Scientist: The target is bacterial large ribosomal subunit protein uL24: MKIRVGDNVIVRTGKDRGKSGVVSKIYIAQEKVLVEGVNAKIKHVKGRDGVPGDRTEIFVPIHISNVSVVDPKSGKPTRVGYLVDAKGAKTRVAKKSGQAITKAAAAKKEAPKKEASKKEVKKIKA

The starting antibody Fv, numbered sequentially along each chain, is: VH: EVQLQQSGAELVRAGSSVKMSCKASGYTFTSYGMNWVKQRPGQGLEWIGYIYPKYDLIKYNEKFKGKTTLTVDKSSSTAYMQLRSLTSEDSAVYFCARRSYSRSSFALGYWGQGTTLTVSS VL: DIQMTQTTSSLSASLGDRVTISCRASQDILSNLNWYQQKPDGTVSLLIYYASNLLSGVPSRFSGSGSGTDYSLTISNLEQEDIATYFCQQNFLFPWTFGGGTKLEIK

Here is the predicted structure of the unmutated complex.
Amino acid sequence: MKIRVGDNVIVRTGKDRGKSGVVSKIYIAQEKVLVEGVNAKIKHVKGRDGVPGDRTEIFVPIHISNVSVVDPKSGKPTRVGYLVDAKGAKTRVAKKSGQAITKAAAAKKEAPKKEASKKEVKKIKA
Amino acid sequence: EVQLQQSGAELVRAGSSVKMSCKASGYTFTSYGMNWVKQRPGQGLEWIGYIYPKYDLIKYNEKFKGKTTLTVDKSSSTAYMQLRSLTSEDSAVYFCARRSYSRSSFALGYWGQGTTLTVSS
Amino acid sequence: DIQMTQTTSSLSASLGDRVTISCRASQDILSNLNWYQQKPDGTVSLLIYYASNLLSGVPSRFSGSGSGTDYSLTISNLEQEDIATYFCQQNFLFPWTFGGGTKLEIK
């Protein structure tokens, strides 16, 4: 699949046509992607156990044919191709510009808080 | 409702590091990306990046990649931003912000109150 | 990076006036443009998303328009509470970028 998590995409069809977003999840078997803020539905969650109820959004996956990757160089929609190096390794590129399409950095989990306080080292004067 | 409570003002020496926090409440913390925005006095707003806990996704403005580290603590619904190798250019107000419930785009509908950072020489 | 330009850095107007604040993008952003208000106390609020959609709870005297590279925010019937700095912002291409702001004063 040419589209990956972290890609900047434009919606091509439907109610959300023209809207930009970032792919947050890929469903390979269904050829669908999840894009935050696209194809949203509102879900009402009842309060329980001291937690207030709220309204929450869910985003329904959209078929990959209905989005285009944004060329990171030109800022325009592009088809995705591959460059194959001498070792056979593939790099995704924007076909129009030849610019490589890079993935987002992975998030790191923070350990439960116990921040060491920042403390200026006191200068010792003679 | 949705609230973003940021840590208090910081006064730190140049060359050191600082870590500020943004505690979220009123929504499912992991279901939305947390954005960070810098505002220097007399200057506009600069988007630093965002972290989306549910999908382990971070996007940085390239200008800030070597300066900042974004992390979260899911158990306390808190996002963190660490700034390293501080200089006077880092003196600013820093906001955390979350997208609105609109169906599209990263329109930032919920903002923290801001954390003022002052870097002294 | 997409540069967002608000050529008017400050603007003075009377109560009841109609004011228009302009924003220009360095390339077509397909209406992926938002407007924010920052009150003098530093509080930031979203007003308009996707160029022209008014956020729920924002007074109807605010409106947004434009497409392509040229966008505007209009405030009809200016009120005292509208003293603020107004920023446009694109969310079309990373990194998201803001205009320089237009400070609105009433006199």

Colleague: All structures and binding outcomes here are computed predictions, not measurements.

Scientist: What does VH I58T+Y101W+S104L with VL F92A do?

Colleague: It ranks far worse than the start, which remains our reference. Originally, VH Ile58 lies against target Ala106 and Ala107, VH Tyr101 against target Glu57, VH Ser104 against target Lys19, and VL Phe92 against target Ile10. The variant has no reliable pose, so contacts cannot explain the drop.

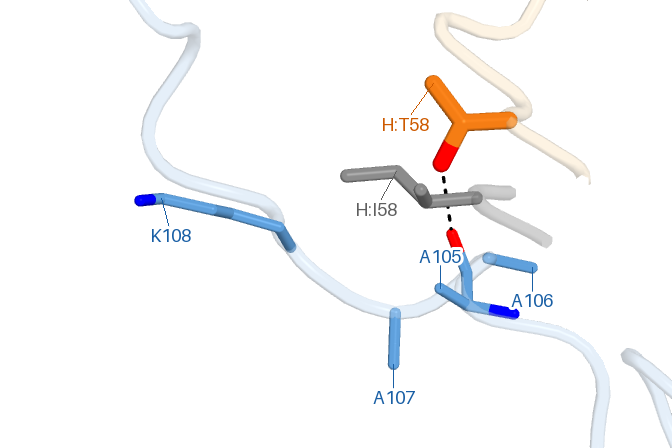
VH I58T near target Ala105 to Lys108, with the old side chain gray, the new one orange and target residues blue. The close-ups each come from a single predicted structure, whose polar contacts are dashed; the text follows the consensus of the predictions, so the two can differ.

Scientist: And VL L30Y?

Colleague: It is expected to help, and becomes the reference. Leucine touches only target Ile10, while tyrosine also reaches Pro77 as the pose shifts. The larger ring probably covers this nonpolar patch better.

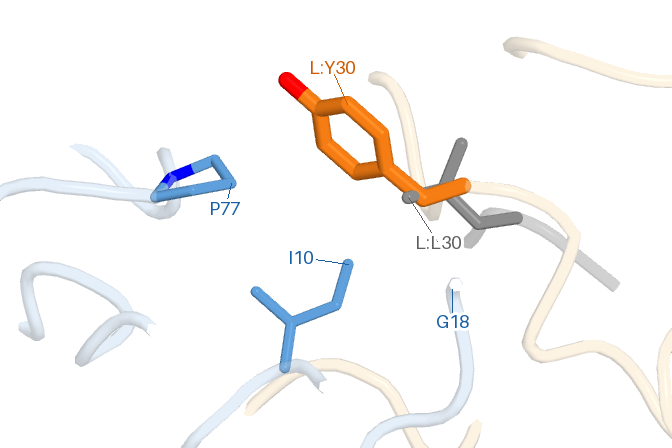
VL L30Y with target Ile10, Gly18 and Pro77.

Scientist: What about VH R103G with VL N91S?

Colleague: The pair ranks better and is carried forward. VH Arg103 hydrogen-bonds to the target but sits near the similarly positive target Lys15. Glycine gives up those bonds, and VL Ser91 loses a backbone bond to target Ser20. Relieving repulsion may outweigh these losses, though neither mutation is tested alone.

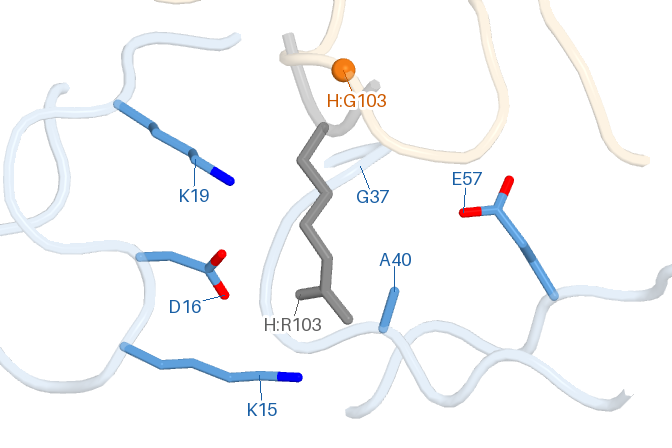
VH R103G with target Lys15, Lys19, Gly37 and Ala40.

Scientist: How does VH Y32N+G33Y+K59Y with VL F92H fare?

Colleague: The predicted effect is negative. VH Asn32 lacks tyrosine's hydrogen bond to target Glu57, and VH Tyr33 loses glycine's backbone bond to target Glu36. VH Tyr59 leaves target Val22, while VL His92 leaves target Ile10 and Pro77. Any of these could contribute.

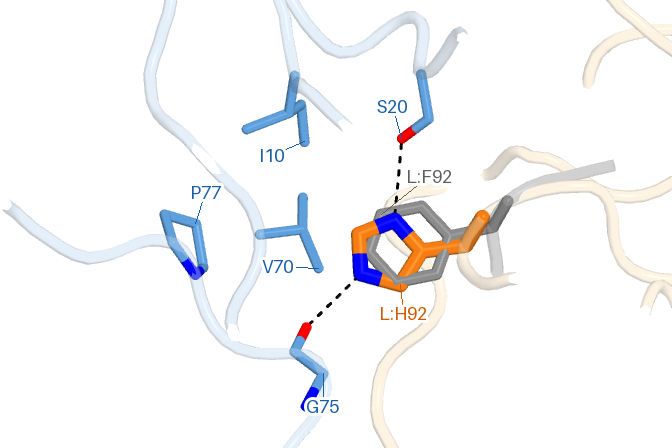
VL F92H with target Ile10, Ser20, Val70 and Pro77.

Scientist: And VH Y55H+L57M+R99G+Y101L?

Colleague: By the model, it is far less likely to bind, and its placement is uncertain. In the reference, VH Tyr55 rests on target Ser24, Lys25 and Leu34, and VH Arg99 forms a salt bridge with target Glu57. Glycine cannot supply that charge, which is one possible cause.

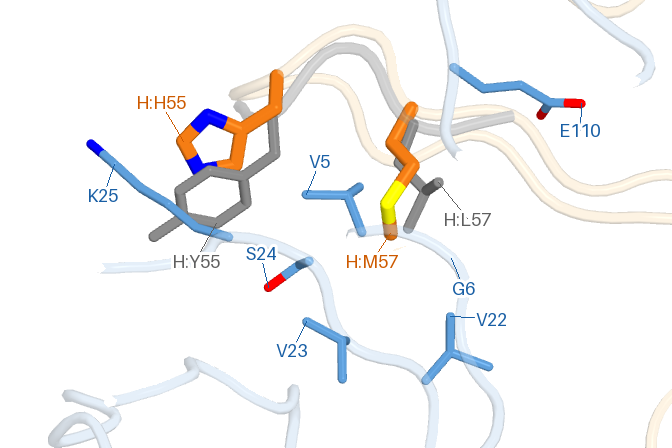
VH L57M+Y55H laid onto the earlier pose, near target Val22, Ser24 and Lys25.

Scientist: What happens with VH L57W alone?

Colleague: It is predicted to weaken binding greatly. Tryptophan touches target Ser24 as leucine does, but the hydrogen bonds from VH Tyr32 and Gly33 to target Glu57 and Glu36 disappear. Its bulk seems to disturb the neighboring loop's fit.

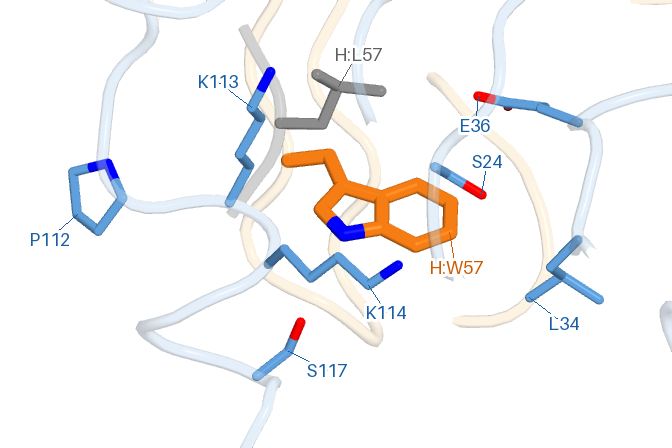
VH L57W with target Ser24, Leu34 and Glu36.

Scientist: And VH S31T+L57V+R99Q with VL F94H?

Colleague: This round ranks far worse, with no dependable pose. Neutral glutamine cannot reproduce the VH Arg99 salt bridge. However, the mutations also alter VH Leu57, beside target Ser24, and VL Phe94, whose backbone bonds to target Asn8, so the cause stays open.

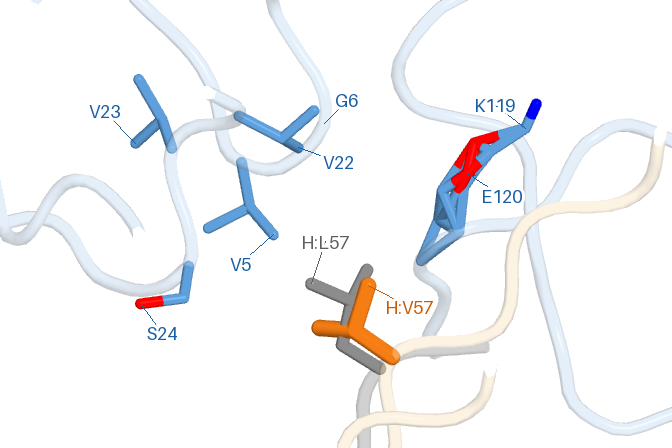
VH L57V with target Val22, Val23 and Ser24.

Scientist: How about VH L57I+R99S+Y101Q+L108I?

Colleague: It is expected to hurt badly. VH Ile57 still meets target Ser24, and VH position 108 stays off the target. But VH Ser99 loses target Glu36 and Glu57, and VH Gln101 loses target Arg55. Serine is probably too short to reach the acidic pair, and has no charge to complement it.

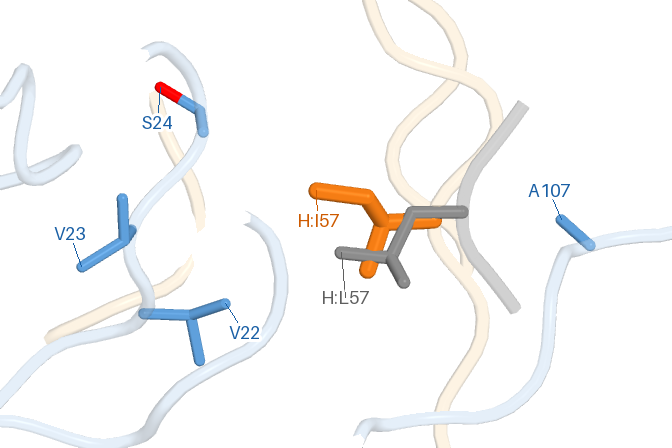
VH L57I near target Val22 and Ser24, with the old binder laid onto the new pose.

Scientist: What of VH S105Y with VL Y30L?

Colleague: The predicted effect is strongly negative. VH Ser105 hydrogen-bonds to the backbone of target Glu36, whereas tyrosine leans on target Lys19. Restoring VL Leu30 forfeits target Pro77. That agrees with the earlier preference for tyrosine there, though both mutations may matter.

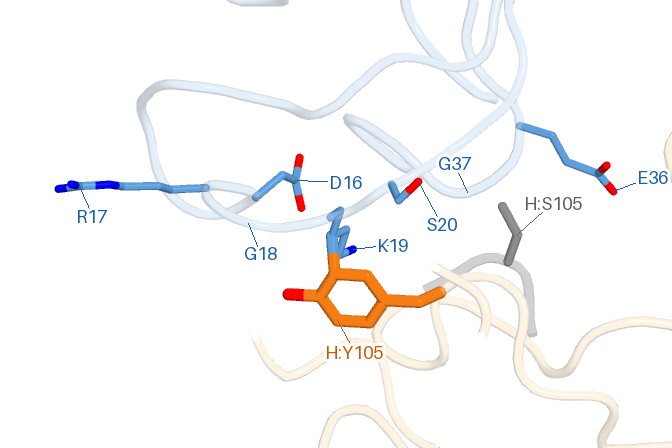
VH S105Y with target Lys19, Ser20 and Glu36.

Scientist: And VH Y50V?

Colleague: It ranks far worse. VH Tyr50 only grazes target Glu36, and valine makes no lasting contact, so direct interactions explain little. The pose shifts, separating VH Tyr52 from target Ser24 and VH Tyr55 from target Lys25. The ring may support its neighbors.

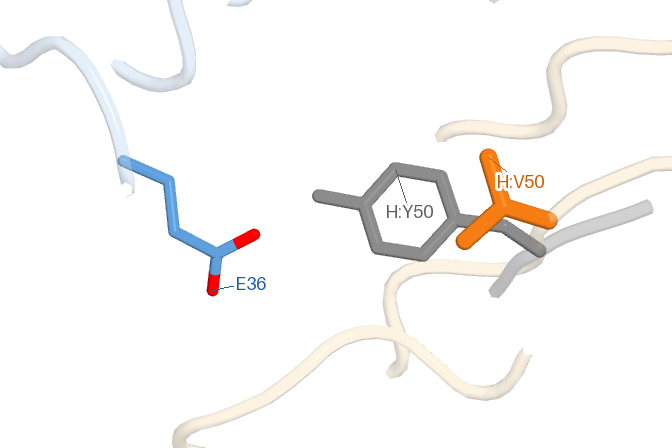
VH Y50V with target Glu36.

Scientist: What does VH G33K+Y55R give?

Colleague: A design much less likely to bind, by the model. VH Lys33 gains a salt bridge to target Glu36 but loses glycine's backbone bond. VH Arg55 leaves target Ser24 and Leu34 and puts positive charge beside target Lys25. A new salt bridge need not improve the whole interface.

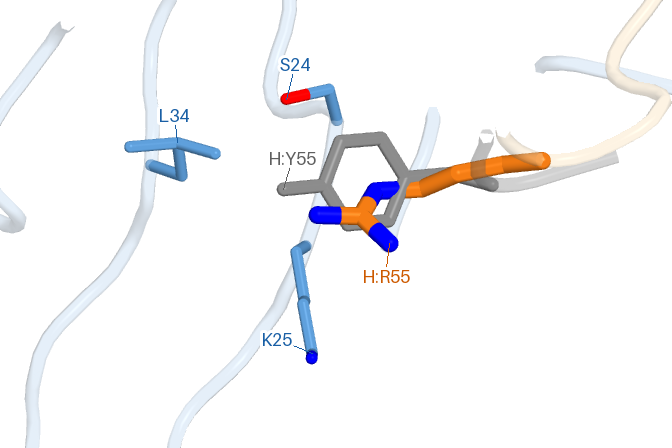
VH Y55R with target Ser24, Lys25 and Leu34.

Scientist: And VH Y50L?

Colleague: This is predicted to weaken binding sharply. Leucine loses the light touch on target Glu36 and, as with valine, the pose moves and VH Ser105 loses its bond to that residue's backbone. An aliphatic side chain apparently cannot replace this tyrosine.

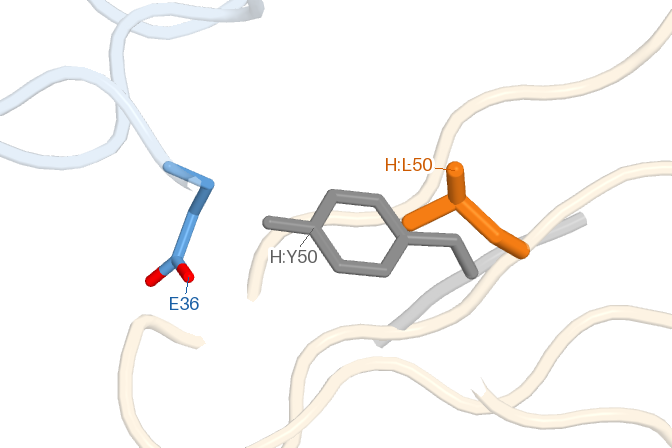
VH Y50L with target Glu36.

Scientist: What about VH Y55R by itself?

Colleague: It ranks worse. Arginine keeps target Ser24 and Lys25 but loses Leu34, and probably repels the lysine. The drop is smaller than with VH G33K included, suggesting that mutation adds its own cost in the pair.

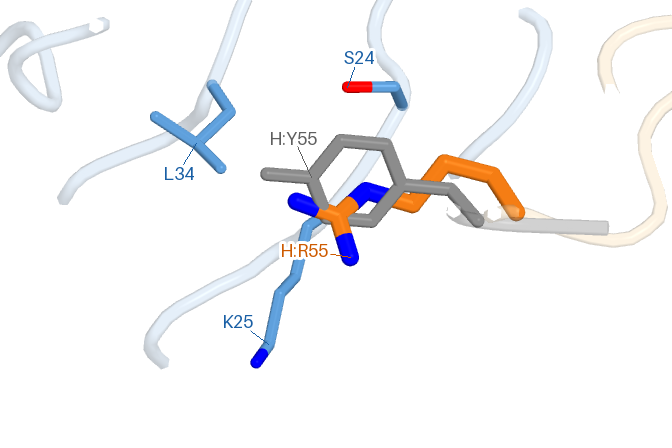
VH Y55R beside target Ser24, Lys25 and Leu34.

Scientist: And VH F106Q with VL L93N?

Colleague: They are expected to hurt considerably. VH Phe106 rests on target Val22, and VL Leu93 on target Gly75. Their polar replacements hydrogen-bond to target Gly37, Gly18 and Ser20 in a different pose, so the nonpolar originals may help position the antibody.

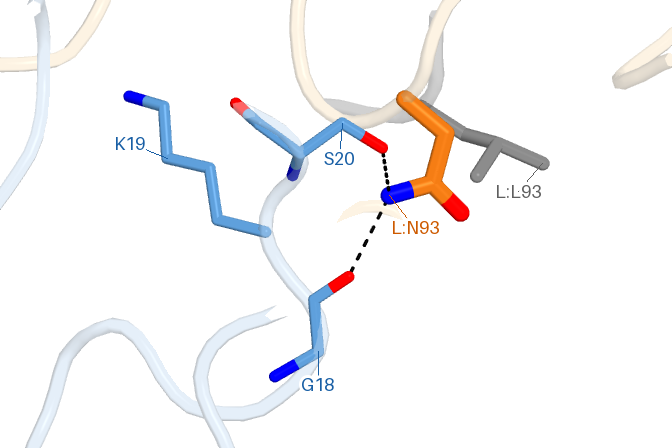
VL L93N near target Gly18 to Ser20, with the old binder laid onto the new pose.

Scientist: How does VH Y55N+R99H with VL Y30W+Y50F do?

Colleague: It ranks far worse. Both new VL rings keep their predecessors' contacts. VH Asn55 trades broad packing for a bond to the target Ser24 backbone, and VH His99 bonds to target Glu36 but loses the Glu57 salt bridge. The VH mutations look likelier causes, though neither is isolated.

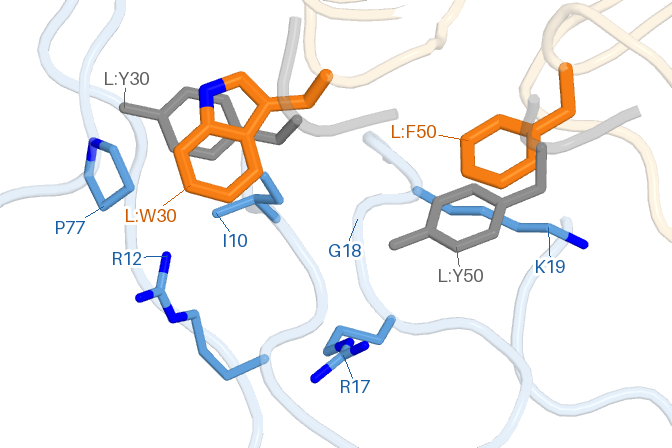
VL Y30W+Y50F with target Ile10, Gly18, Lys19 and Pro77.

Scientist: And VH Y50H with VL N32W?

Colleague: The predicted effect is very negative, and no trustworthy pose emerges. VL Asn32 hydrogen-bonds to the backbone of target Gly18 and Ser20, a close fit that tryptophan probably cannot copy. Replacing VH Tyr50 could also account for it.

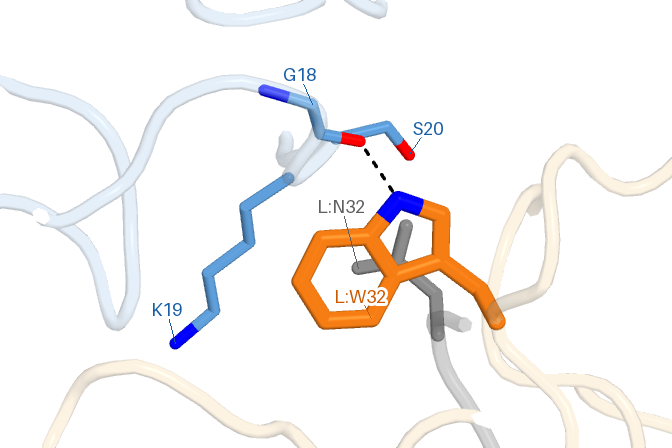
VL N32W with target Gly18, Lys19 and Ser20.

Scientist: What about VH S31N+Y32R+S102R with VL W96L?

Colleague: It is predicted to strengthen binding and becomes the reference. VH Arg32 bonds to the backbone of target Glu57, where tyrosine bonded to the side chain, and lies against target Phe59. VH Arg102 adds a backbone bond to target Glu57 that serine lacked, despite nearby positive target Arg55. VH Asn31 stays peripheral, and VL Leu96 loses target Asn8 and Val22. The gains along this strand may outweigh the losses, but no single mutation can take credit.

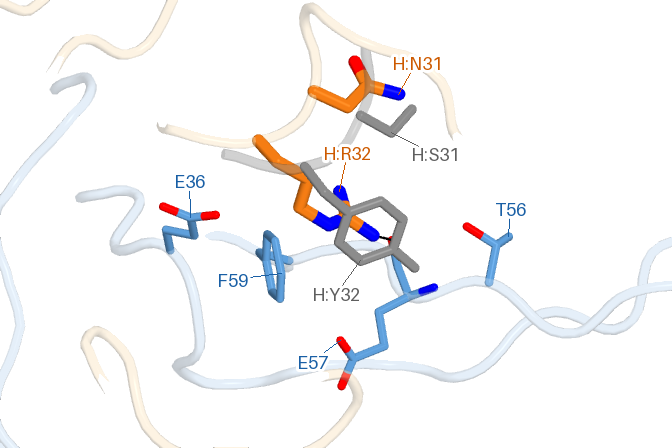
VH Y32R+S31N with target Glu36, Glu57 and Phe59.

Scientist: Which design is best overall?

Colleague: The one carrying VH S31N+Y32R+S102R+R103G and VL L30Y+N91S+W96L. It ranks far better than the start and has a confidently predicted interface: VH: EVQLQQSGAELVRAGSSVKMSCKASGYTFTNRGMNWVKQRPGQGLEWIGYIYPKYDLIKYNEKFKGKTTLTVDKSSSTAYMQLRSLTSEDSAVYFCARRSYRGSSFALGYWGQGTTLTVSS VL: DIQMTQTTSSLSASLGDRVTISCRASQDIYSNLNWYQQKPDGTVSLLIYYASNLLSGVPSRFSGSGSGTDYSLTISNLEQEDIATYFCQQSFLFPLTFGGGTKLEIK

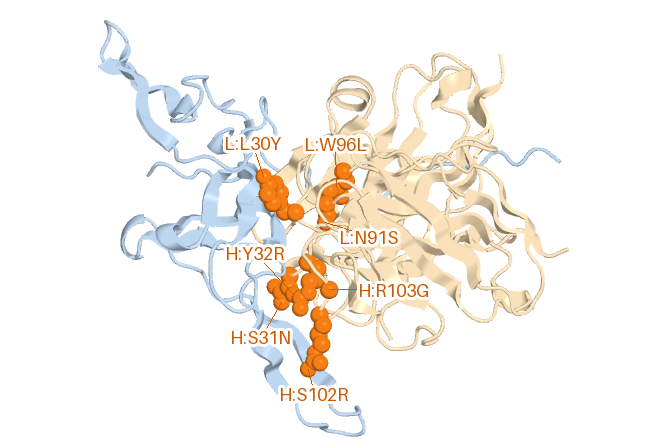
The final complex, with the target pale blue, the binder pale orange and side chains that differ from the start as orange spheres.

Scientist: What does this target want from a binder?

Colleague: The predictions favor aromatic rings on its nonpolar patches: VL Tyr30 and Phe92 on target Ile10 and Pro77, VH Tyr55 on target Leu34, and VH Phe106 and Tyr50 on target Val22. In the final model, VH Tyr50 also hydrogen-bonds to target Glu36.

Around target Glu36 and Glu57, they favor the positive charge of VH Arg99 and hydrogen bonds from VH Arg32, Gly33, Arg102 and Ser105. Compact, polar VL Asn32 suits the target backbone at Gly18 and Ser20. Many of these preferences rest on combined mutations, so they are less certain than those for tyrosine at VL 30, VH 50 and VH 55.

They disfavor aliphatic replacements for VH Tyr50, tryptophan at VH 57, and positive charge beside target Lys25 or, more tentatively, Lys15.